The target is a plasmid stabilization system protein from Alphaproteobacteria.

Target sequence: MKCFQVIVTPNAQENIEHAYAWLQEEDPHYAQRWLQEIRDKILELATLPKSHAIAPESTAFETDVRQLLVGRGTPWRVFFTIDDQKVYILHVRHGRQDYWRPE

Starting nanobody, numbered sequentially along the chain: QVKLQESGGGLVQPGGSLRLSCASSVPISTIHIMGWYRQAPGKQRELVAGITNNGKTDYADSVKGRFTISRDDAKNTVFLQMNSLTTEDTAVYYCNALGWSGPRFYDYWGQGTQVTVSS

All structures and binding effects here are model predictions, so experiments might show something different.

Problem: Is binding impaired by the nanobody substitutions Asp58→Met + Pro103→Leu?

Solution: Not at all; predicted binding is enhanced, and this mutant becomes the working design. In CDR2, Asp58 touches target Met1, Lys2 and Cys3 and hydrogen-bonds to the Cys3 backbone. Met58 gives up that bond and lies against target Cys3, Ala46 and Thr47. In CDR3, Leu103 keeps proline's backbone hydrogen bond to target Gln13 and its contacts with Glu17, Tyr20 and Leu35. Binder Leu47 gains contact with target Phe4 and a hydrogen bond to Gln85, while binder Tyr59 pairs backbones with target Met1. Better nonpolar packing may help, but neither substitution can be credited alone.

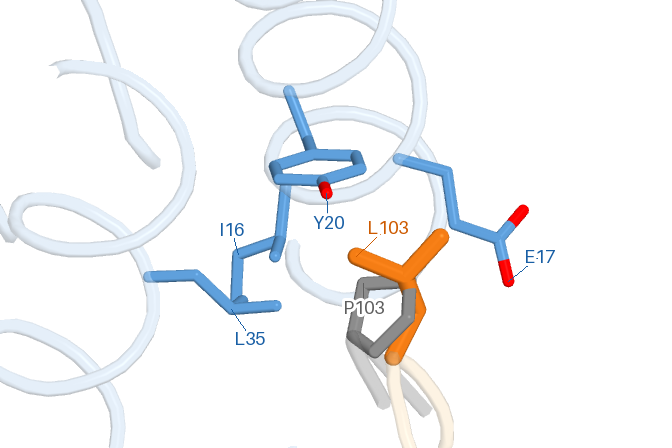
Pro103→Leu is shown with the old side chain gray, the new one orange, and target Ile16, Glu17, Tyr20 and Leu35 blue. The close-ups each come from a single predicted structure, whose polar contacts are dashed; the text counts only contacts that most of the models share.

Problem: Is the Ile33→Trp + Tyr59→Leu + Trp100→Asp mutant a stronger binder?

Solution: No, it is predicted to be far weaker, and it cannot be placed reliably on the target. In the working design, CDR1's Ile33 touches target Leu43, Tyr59 bonds to target Met1, and CDR3's Trp100 nestles among target Val8, Ile16, Arg39, Ile42 and Leu43. A small, charged aspartate probably suits that largely hydrophobic patch poorly.

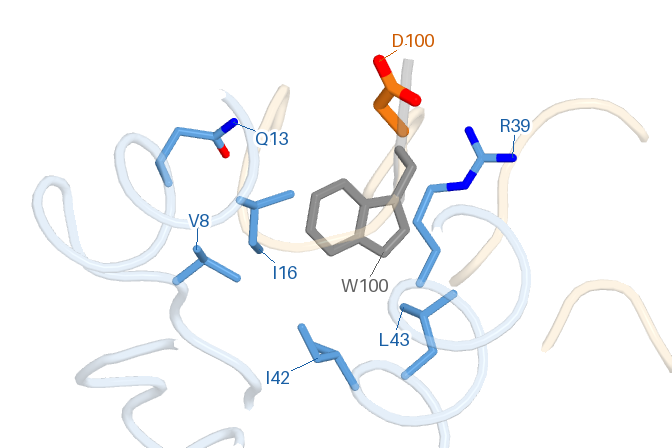
Trp100→Asp is overlaid on the working design's pose, near target Val8, Ile16, Arg39, Ile42 and Leu43.

Problem: Is the His32→Ile + Asp107→Asn mutant worse at binding than the working design?

Solution: Yes, far worse in the model, with no dependable binding geometry. His32 in CDR1 normally rests on target Leu43, and Asp107 in CDR3 hydrogen-bonds to target Gln5. Isoleucine could still pack and asparagine could still bond, so these contacts do not explain the loss.

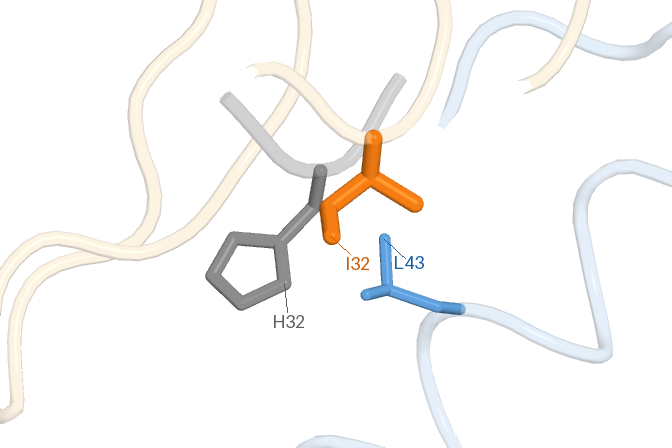
His32→Ile appears beside target Leu43.

Problem: Is Met58→Trp + Trp100→Asp + Leu103→His beneficial, detrimental or neutral?

Solution: Strongly detrimental to predicted binding, leaving the complex uncertain. Three nonpolar contacts change together: Met58 by target Cys3, Trp100 by target Ile42, and Leu103 by target Tyr20. A rigid tryptophan may crowd the first site, while the other replacements bring polarity to greasy surfaces.

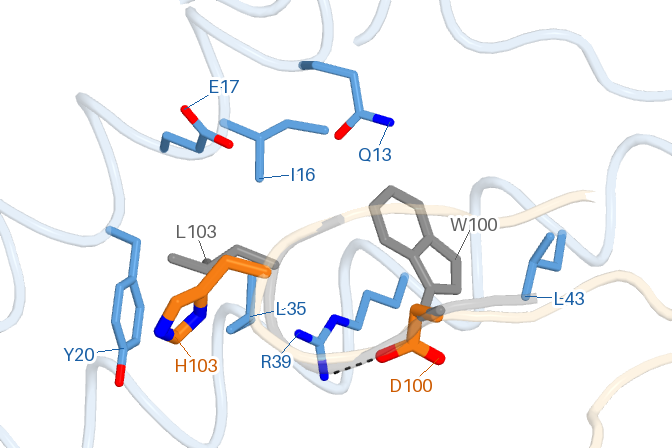
Leu103→His + Trp100→Asp are drawn with target Ile16, Tyr20, Leu35, Arg39 and Leu43.

Problem: Which binds more tightly, the Leu103→His + Asp107→Ser mutant or the working design?

Solution: The working design does, by a wide predicted margin, and the mutant finds no convincing fit. Histidine may match target Tyr20 and Leu35 less well than leucine does, and serine may be too short to inherit aspartate's bond to target Gln5.

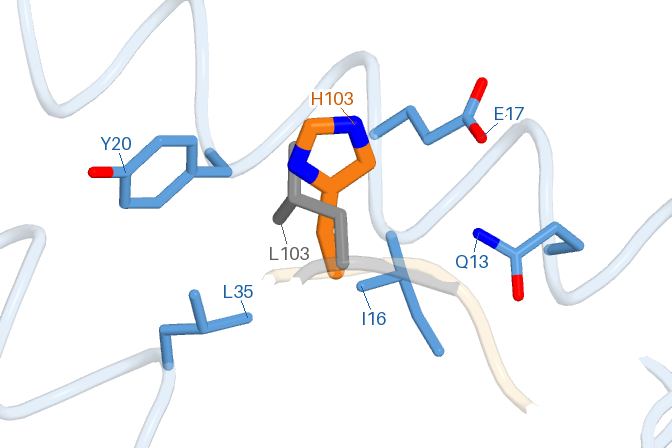
Leu103→His sits among target Gln13, Ile16, Glu17, Tyr20 and Leu35.

Problem: What is the binding consequence of Trp100→Gly + Gly102→Trp + Phe105→Ser?

Solution: Greatly reduced binding is predicted, without a trustworthy structure. CDR3 loses the Trp100 ring from target Ile42 and Leu43, and the Phe105 ring from target Val6 and Val8. Gly102 bonds through its backbone to target Arg39, and a tryptophan there may distort the loop.

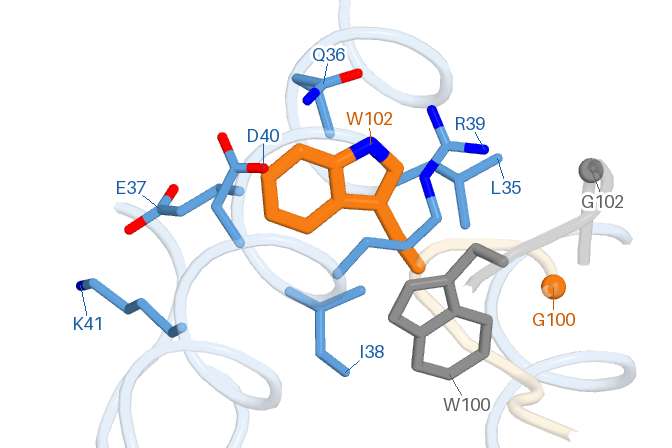
Trp100→Gly + Gly102→Trp are overlaid on the working design's pose, along target residues Leu35 to Lys41.

Problem: Is binding impaired by Phe105→Ile + Asp107→Trp?

Solution: Yes, severely in the prediction, and the mutant's placement is unclear. Isoleucine stays hydrophobic but lacks the flat ring that covers target Val6 and Val8. Tryptophan replaces the carboxylate that bonds to target Gln5 with much more bulk. Either could contribute.

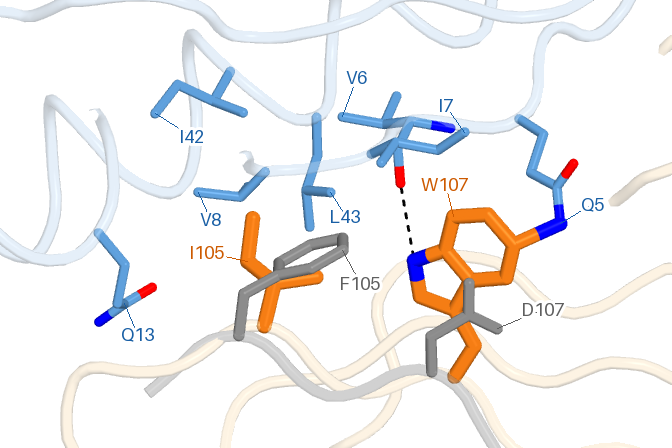
Phe105→Ile + Asp107→Trp appear with target Gln5, Val6, Val8 and Gln13.

Problem: Is the Leu98→Val + Trp100→Asp + Leu103→Arg mutant a stronger binder?

Solution: No, it is expected to be much weaker, and no reliable complex emerges. Leu98 in CDR3 only grazes target Val6. The likelier trouble is putting charges where Trp100 meets target Ile42 and Leu43, and where Leu103 meets target Leu35, even with target Glu17 available to arginine.

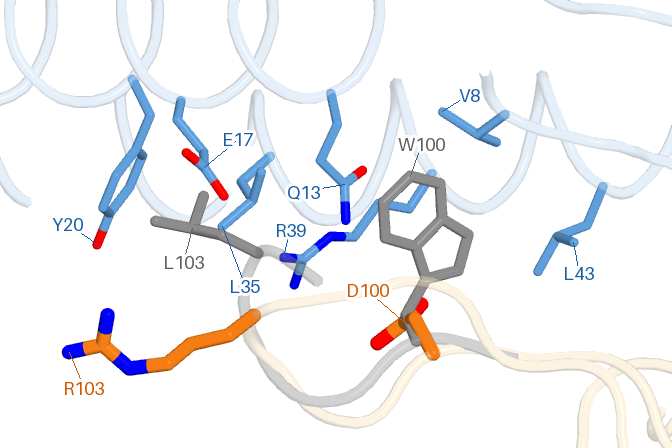
Trp100→Asp + Leu103→Arg are shown with target Val8, Glu17, Tyr20, Leu35, Arg39 and Leu43.

Problem: Is the Ile33→Val + Phe105→Ile mutant worse at binding than the working design?

Solution: Yes, it is computed to be far worse. Val33 loses isoleucine's contact with target Leu43. Ile105 still touches target Val8 but loses Val6 and the backbone bond to Gln13. Although binder Leu98 picks up target Leu43, binder Leu47 loses its contact with target Phe4 and its bond to Gln85, and binder Met58 leaves target Ala46. Trimming hydrophobic side chains can apparently loosen distant contacts too.

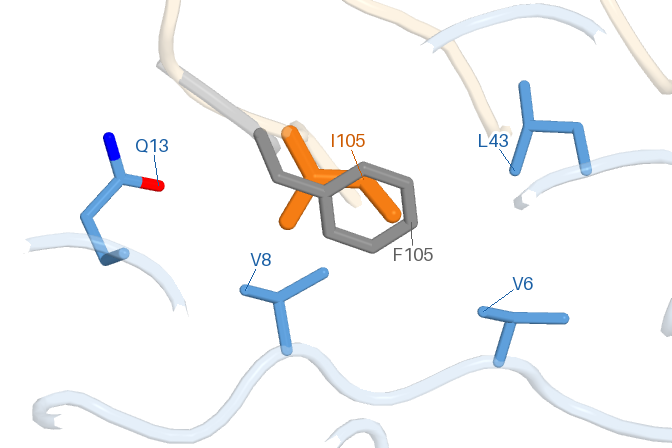
Phe105→Ile is drawn beside target Val6, Val8, Gln13 and Leu43.

Problem: Which label fits Leu98→Phe + Leu103→Tyr: beneficial, detrimental or neutral?

Solution: Heavily detrimental in the model, which cannot settle on a bound arrangement. Aromatic rings replace one leucine that brushes target Val6 and another that fits against target Glu17, Tyr20 and Leu35. They may be too bulky for these spaces.

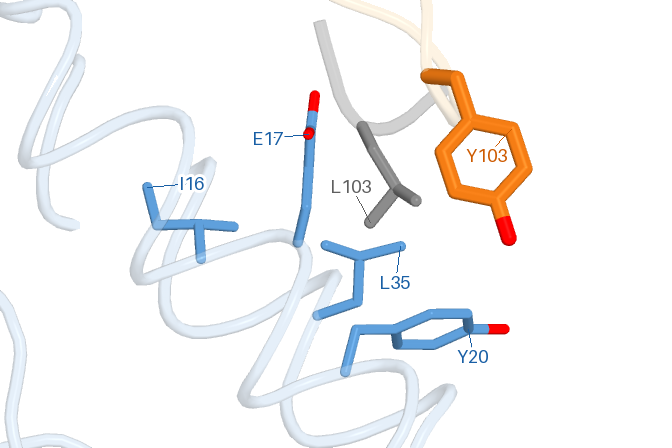
Leu103→Tyr is overlaid on the working design's pose, near target Ile16, Glu17, Tyr20 and Leu35.

Problem: Which holds the target more tightly, the Ile33→Ser + Leu103→Lys + Arg104→Ser mutant or the working design?

Solution: The working design is predicted to, by far, and the mutant's orientation is uncertain. Ser104 cannot reproduce the salt bridge from CDR3's Arg104 to target Glu17. Polar replacements for Ile33 and Leu103 probably also weaken packing against target Leu43 and Leu35, respectively.

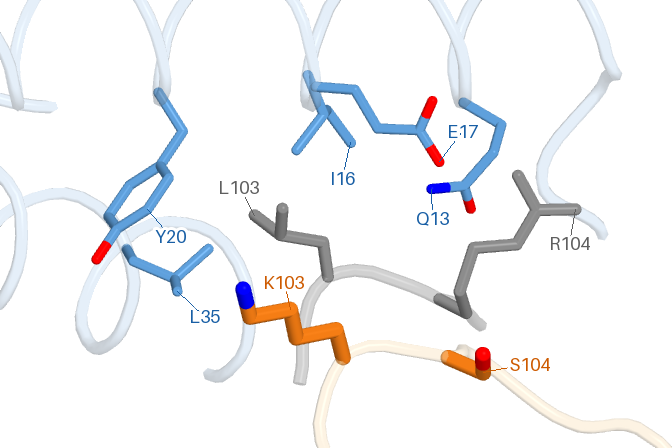
Leu103→Lys + Arg104→Ser are overlaid on the working design's pose, with target Gln13, Glu17, Tyr20 and Leu35.

Problem: What does Leu98→Ala + Leu103→Val + Phe105→Tyr do to binding?

Solution: Enhanced binding is predicted, and all three substitutions enter the working design. Tyr105 keeps phenylalanine's contacts with target Val6, Val8 and Gln13, and its hydroxyl adds a hydrogen bond to the Val6 backbone. Val103 retains leucine's contacts and also reaches target Ile16. Ala98 gives up a marginal touch on target Val6, and binder Met58 loses target Ala46. The added bond and compact fit plausibly outweigh those losses, though the individual effects cannot be separated.

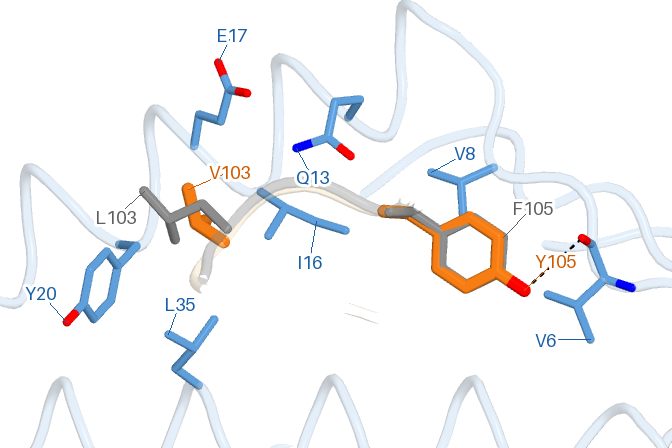
Leu103→Val + Phe105→Tyr appear with target Val6, Val8, Gln13, Ile16, Tyr20 and Leu35.

Problem: Is binding impaired by Met58→Asp + Gly99→Phe + Tyr106→Leu?

Solution: Yes, modelled binding falls below that of the updated working design. Asp58 recovers its contact with target Lys2 and its bond to the Cys3 backbone, but lacks methionine's reach to Thr47. In CDR3, Phe99 loses glycine's faint touch on target Leu43, and position 106 has no lasting target contact either way. Binder Val103 also slips off target Ile16. A regained hydrogen bond may not repay the lost packing.

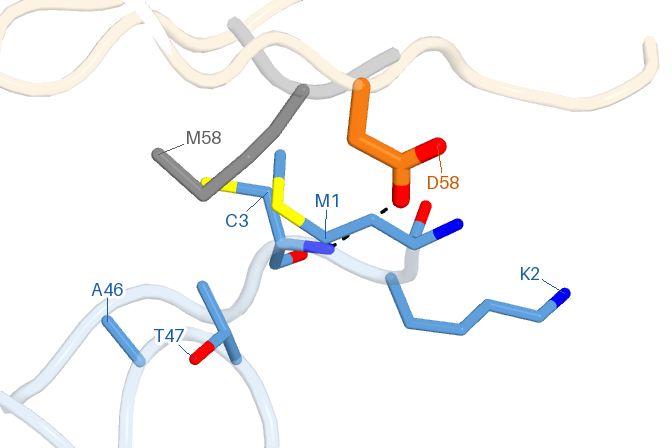
Met58→Asp is shown with target Met1, Lys2, Cys3, Ala46 and Thr47.

Problem: Is the Gly99→Asp + Val103→Ala mutant a stronger binder?

Solution: No, its computed binding is much weaker. Ala103 keeps target Glu17 and Tyr20 but loses Ile16, Leu35 and the backbone bond to Gln13. Asp99 finds no steady partner on the target. Binder Trp100 loses target Val8, Leu43 and its bond to the Arg39 backbone, while binder His32 and Met58 gain target Arg39 and Ala46, respectively. Alanine may be too small, or aspartate may reshape the loop.

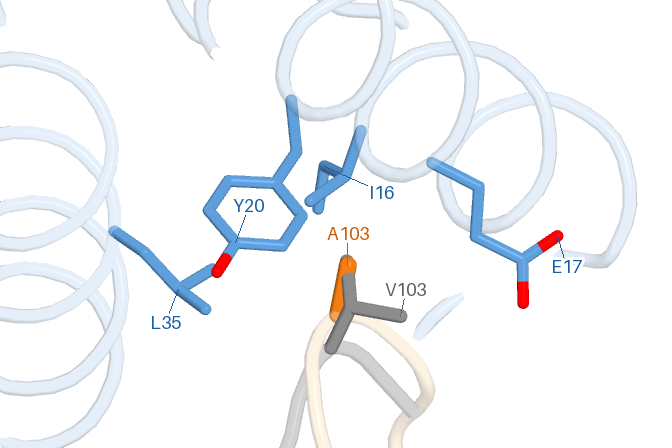
Val103→Ala sits beside target Ile16, Glu17, Tyr20 and Leu35.

Problem: Is the Met58→Asn + Arg104→Lys + Tyr105→Leu mutant worse at binding than the working design?

Solution: Yes, far worse by prediction, with no credible docked structure. Leucine lacks both the ring and the hydroxyl that Tyr105 presents to target Val6. Lysine keeps arginine's charge but may meet target Glu17 differently, and asparagine may not match methionine's packing against target Met1, Cys3 and Thr47.

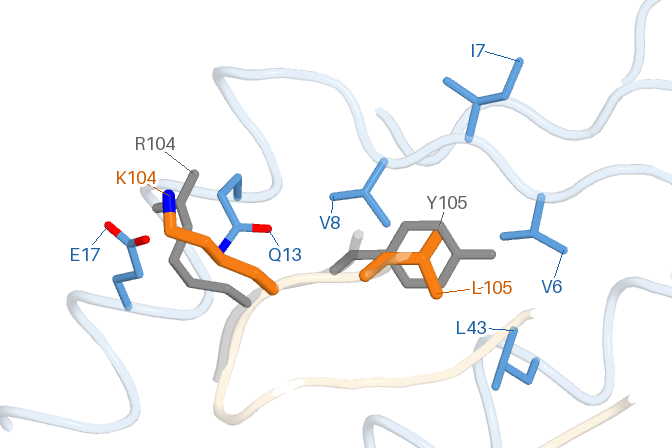
Tyr105→Leu + Arg104→Lys are drawn with target Val6, Val8, Gln13 and Glu17.

Problem: Does Ile33→Glu + Met58→Trp + Trp100→Leu count as beneficial, detrimental or neutral?

Solution: Sharply detrimental to expected binding, with the binding mode unresolved. Leucine is hydrophobic, but it is smaller than Trp100 and cannot supply its side-chain bond to the target Arg39 backbone. Glu33 puts a charge where isoleucine skims target Leu43 and Ala46, and Trp58 may crowd methionine's site by target Cys3.

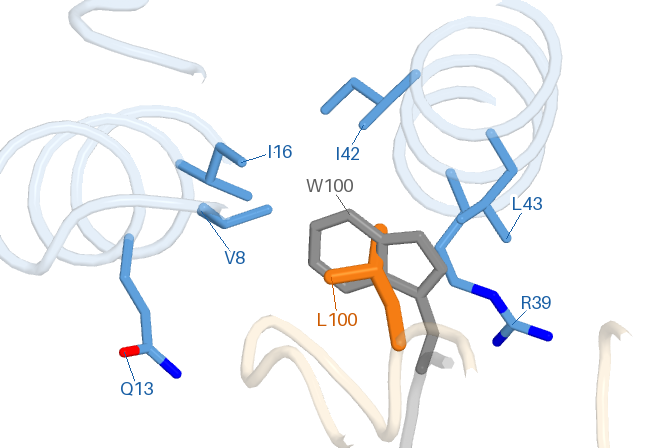
Trp100→Leu appears among target Val8, Ile16, Arg39, Ile42 and Leu43.

Problem: Which is the tighter binder, the Gly99→Ser + Gly102→Gln + Tyr105→Asp mutant or the working design?

Solution: The prediction strongly favors the working design and leaves the mutant's position in doubt. Aspartate puts a charge where tyrosine covers target Val6 and Val8. Replacing the glycines beside target Leu43 and Arg39 may also restrict the shapes CDR3 can adopt.

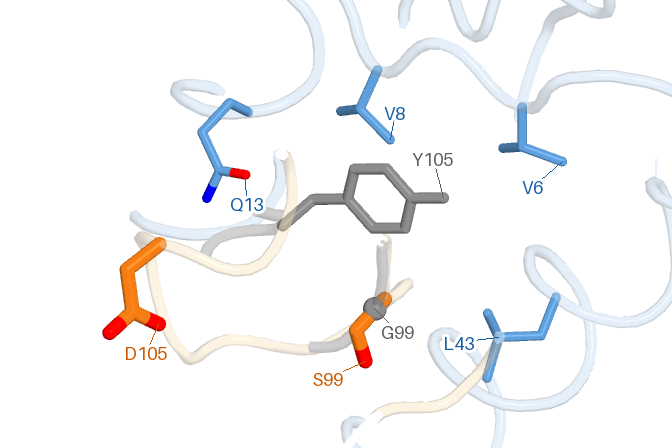
Tyr105→Asp + Gly99→Ser are overlaid on the working design's pose, near target Val6, Val8, Gln13 and Leu43.

Problem: How does Lys56→Tyr + Trp100→Glu + Gly102→Val affect binding?

Solution: Predicted binding is greatly reduced, with no well-defined complex. Lys56 in CDR2 ordinarily leans on target Met1. The larger costs are probably charged glutamate in tryptophan's hydrophobic site and branched valine where the glycine backbone bonds to target Arg39.

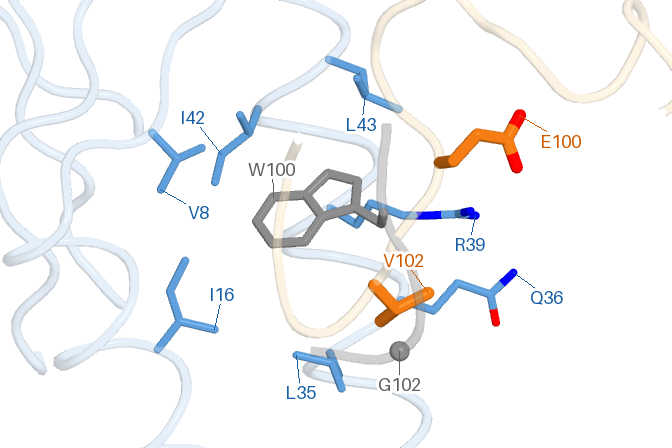
Trp100→Glu + Gly102→Val are shown with target Val8, Leu35, Arg39, Ile42 and Leu43.

The best design overall carries Asp58→Met + Leu98→Ala + Pro103→Val + Phe105→Tyr. It is predicted to bind far better than the starting nanobody, with a confidently modelled interface.

Final sequence: QVKLQESGGGLVQPGGSLRLSCASSVPISTIHIMGWYRQAPGKQRELVAGITNNGKTMYADSVKGRFTISRDDAKNTVFLQMNSLTTEDTAVYYCNAAGWSGVRYYDYWGQGTQVTVSS

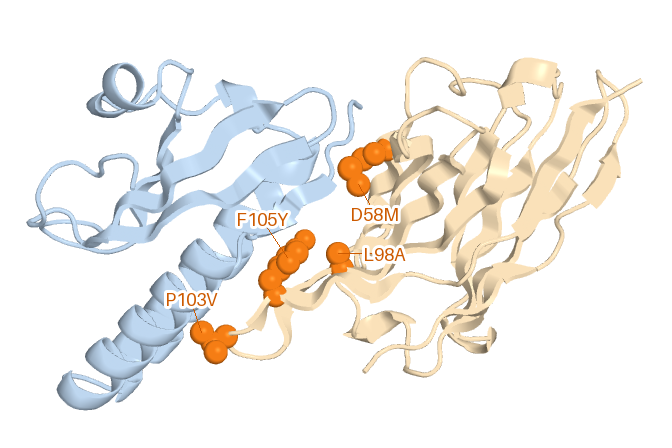
The whole final complex is shown with the target pale blue, the binder pale orange, and side chains that differ from the start as orange spheres.

For this target, the predictions favor a CDR3 that combines hydrophobic packing with hydrogen bonds to the target backbone. Binder Trp100 does both at target Arg39, while also covering Val8, Ile42 and Leu43. Binder position 105 suits an aromatic ring over the target strand at Val6 and Val8, with tyrosine offering an extra bond. Position 103 suits a medium-sized aliphatic side chain, valine or leucine, against the target helices at Tyr20 and Leu35.

Around that core, the favored designs keep Gly99 and Gly102 in the loop, Arg104 opposite target Glu17, and His32 and Ile33 near target Leu43. A flexible Met58, together with Lys56, Tyr59 and framework Leu47, holds the target's N-terminal segment.

The predictions discourage replacing binder Trp100 or Gly102, removing the ring at 105, and making 103 charged, aromatic or as small as alanine. Because every mutant combines substitutions, these preferences are inferences from recurring patterns.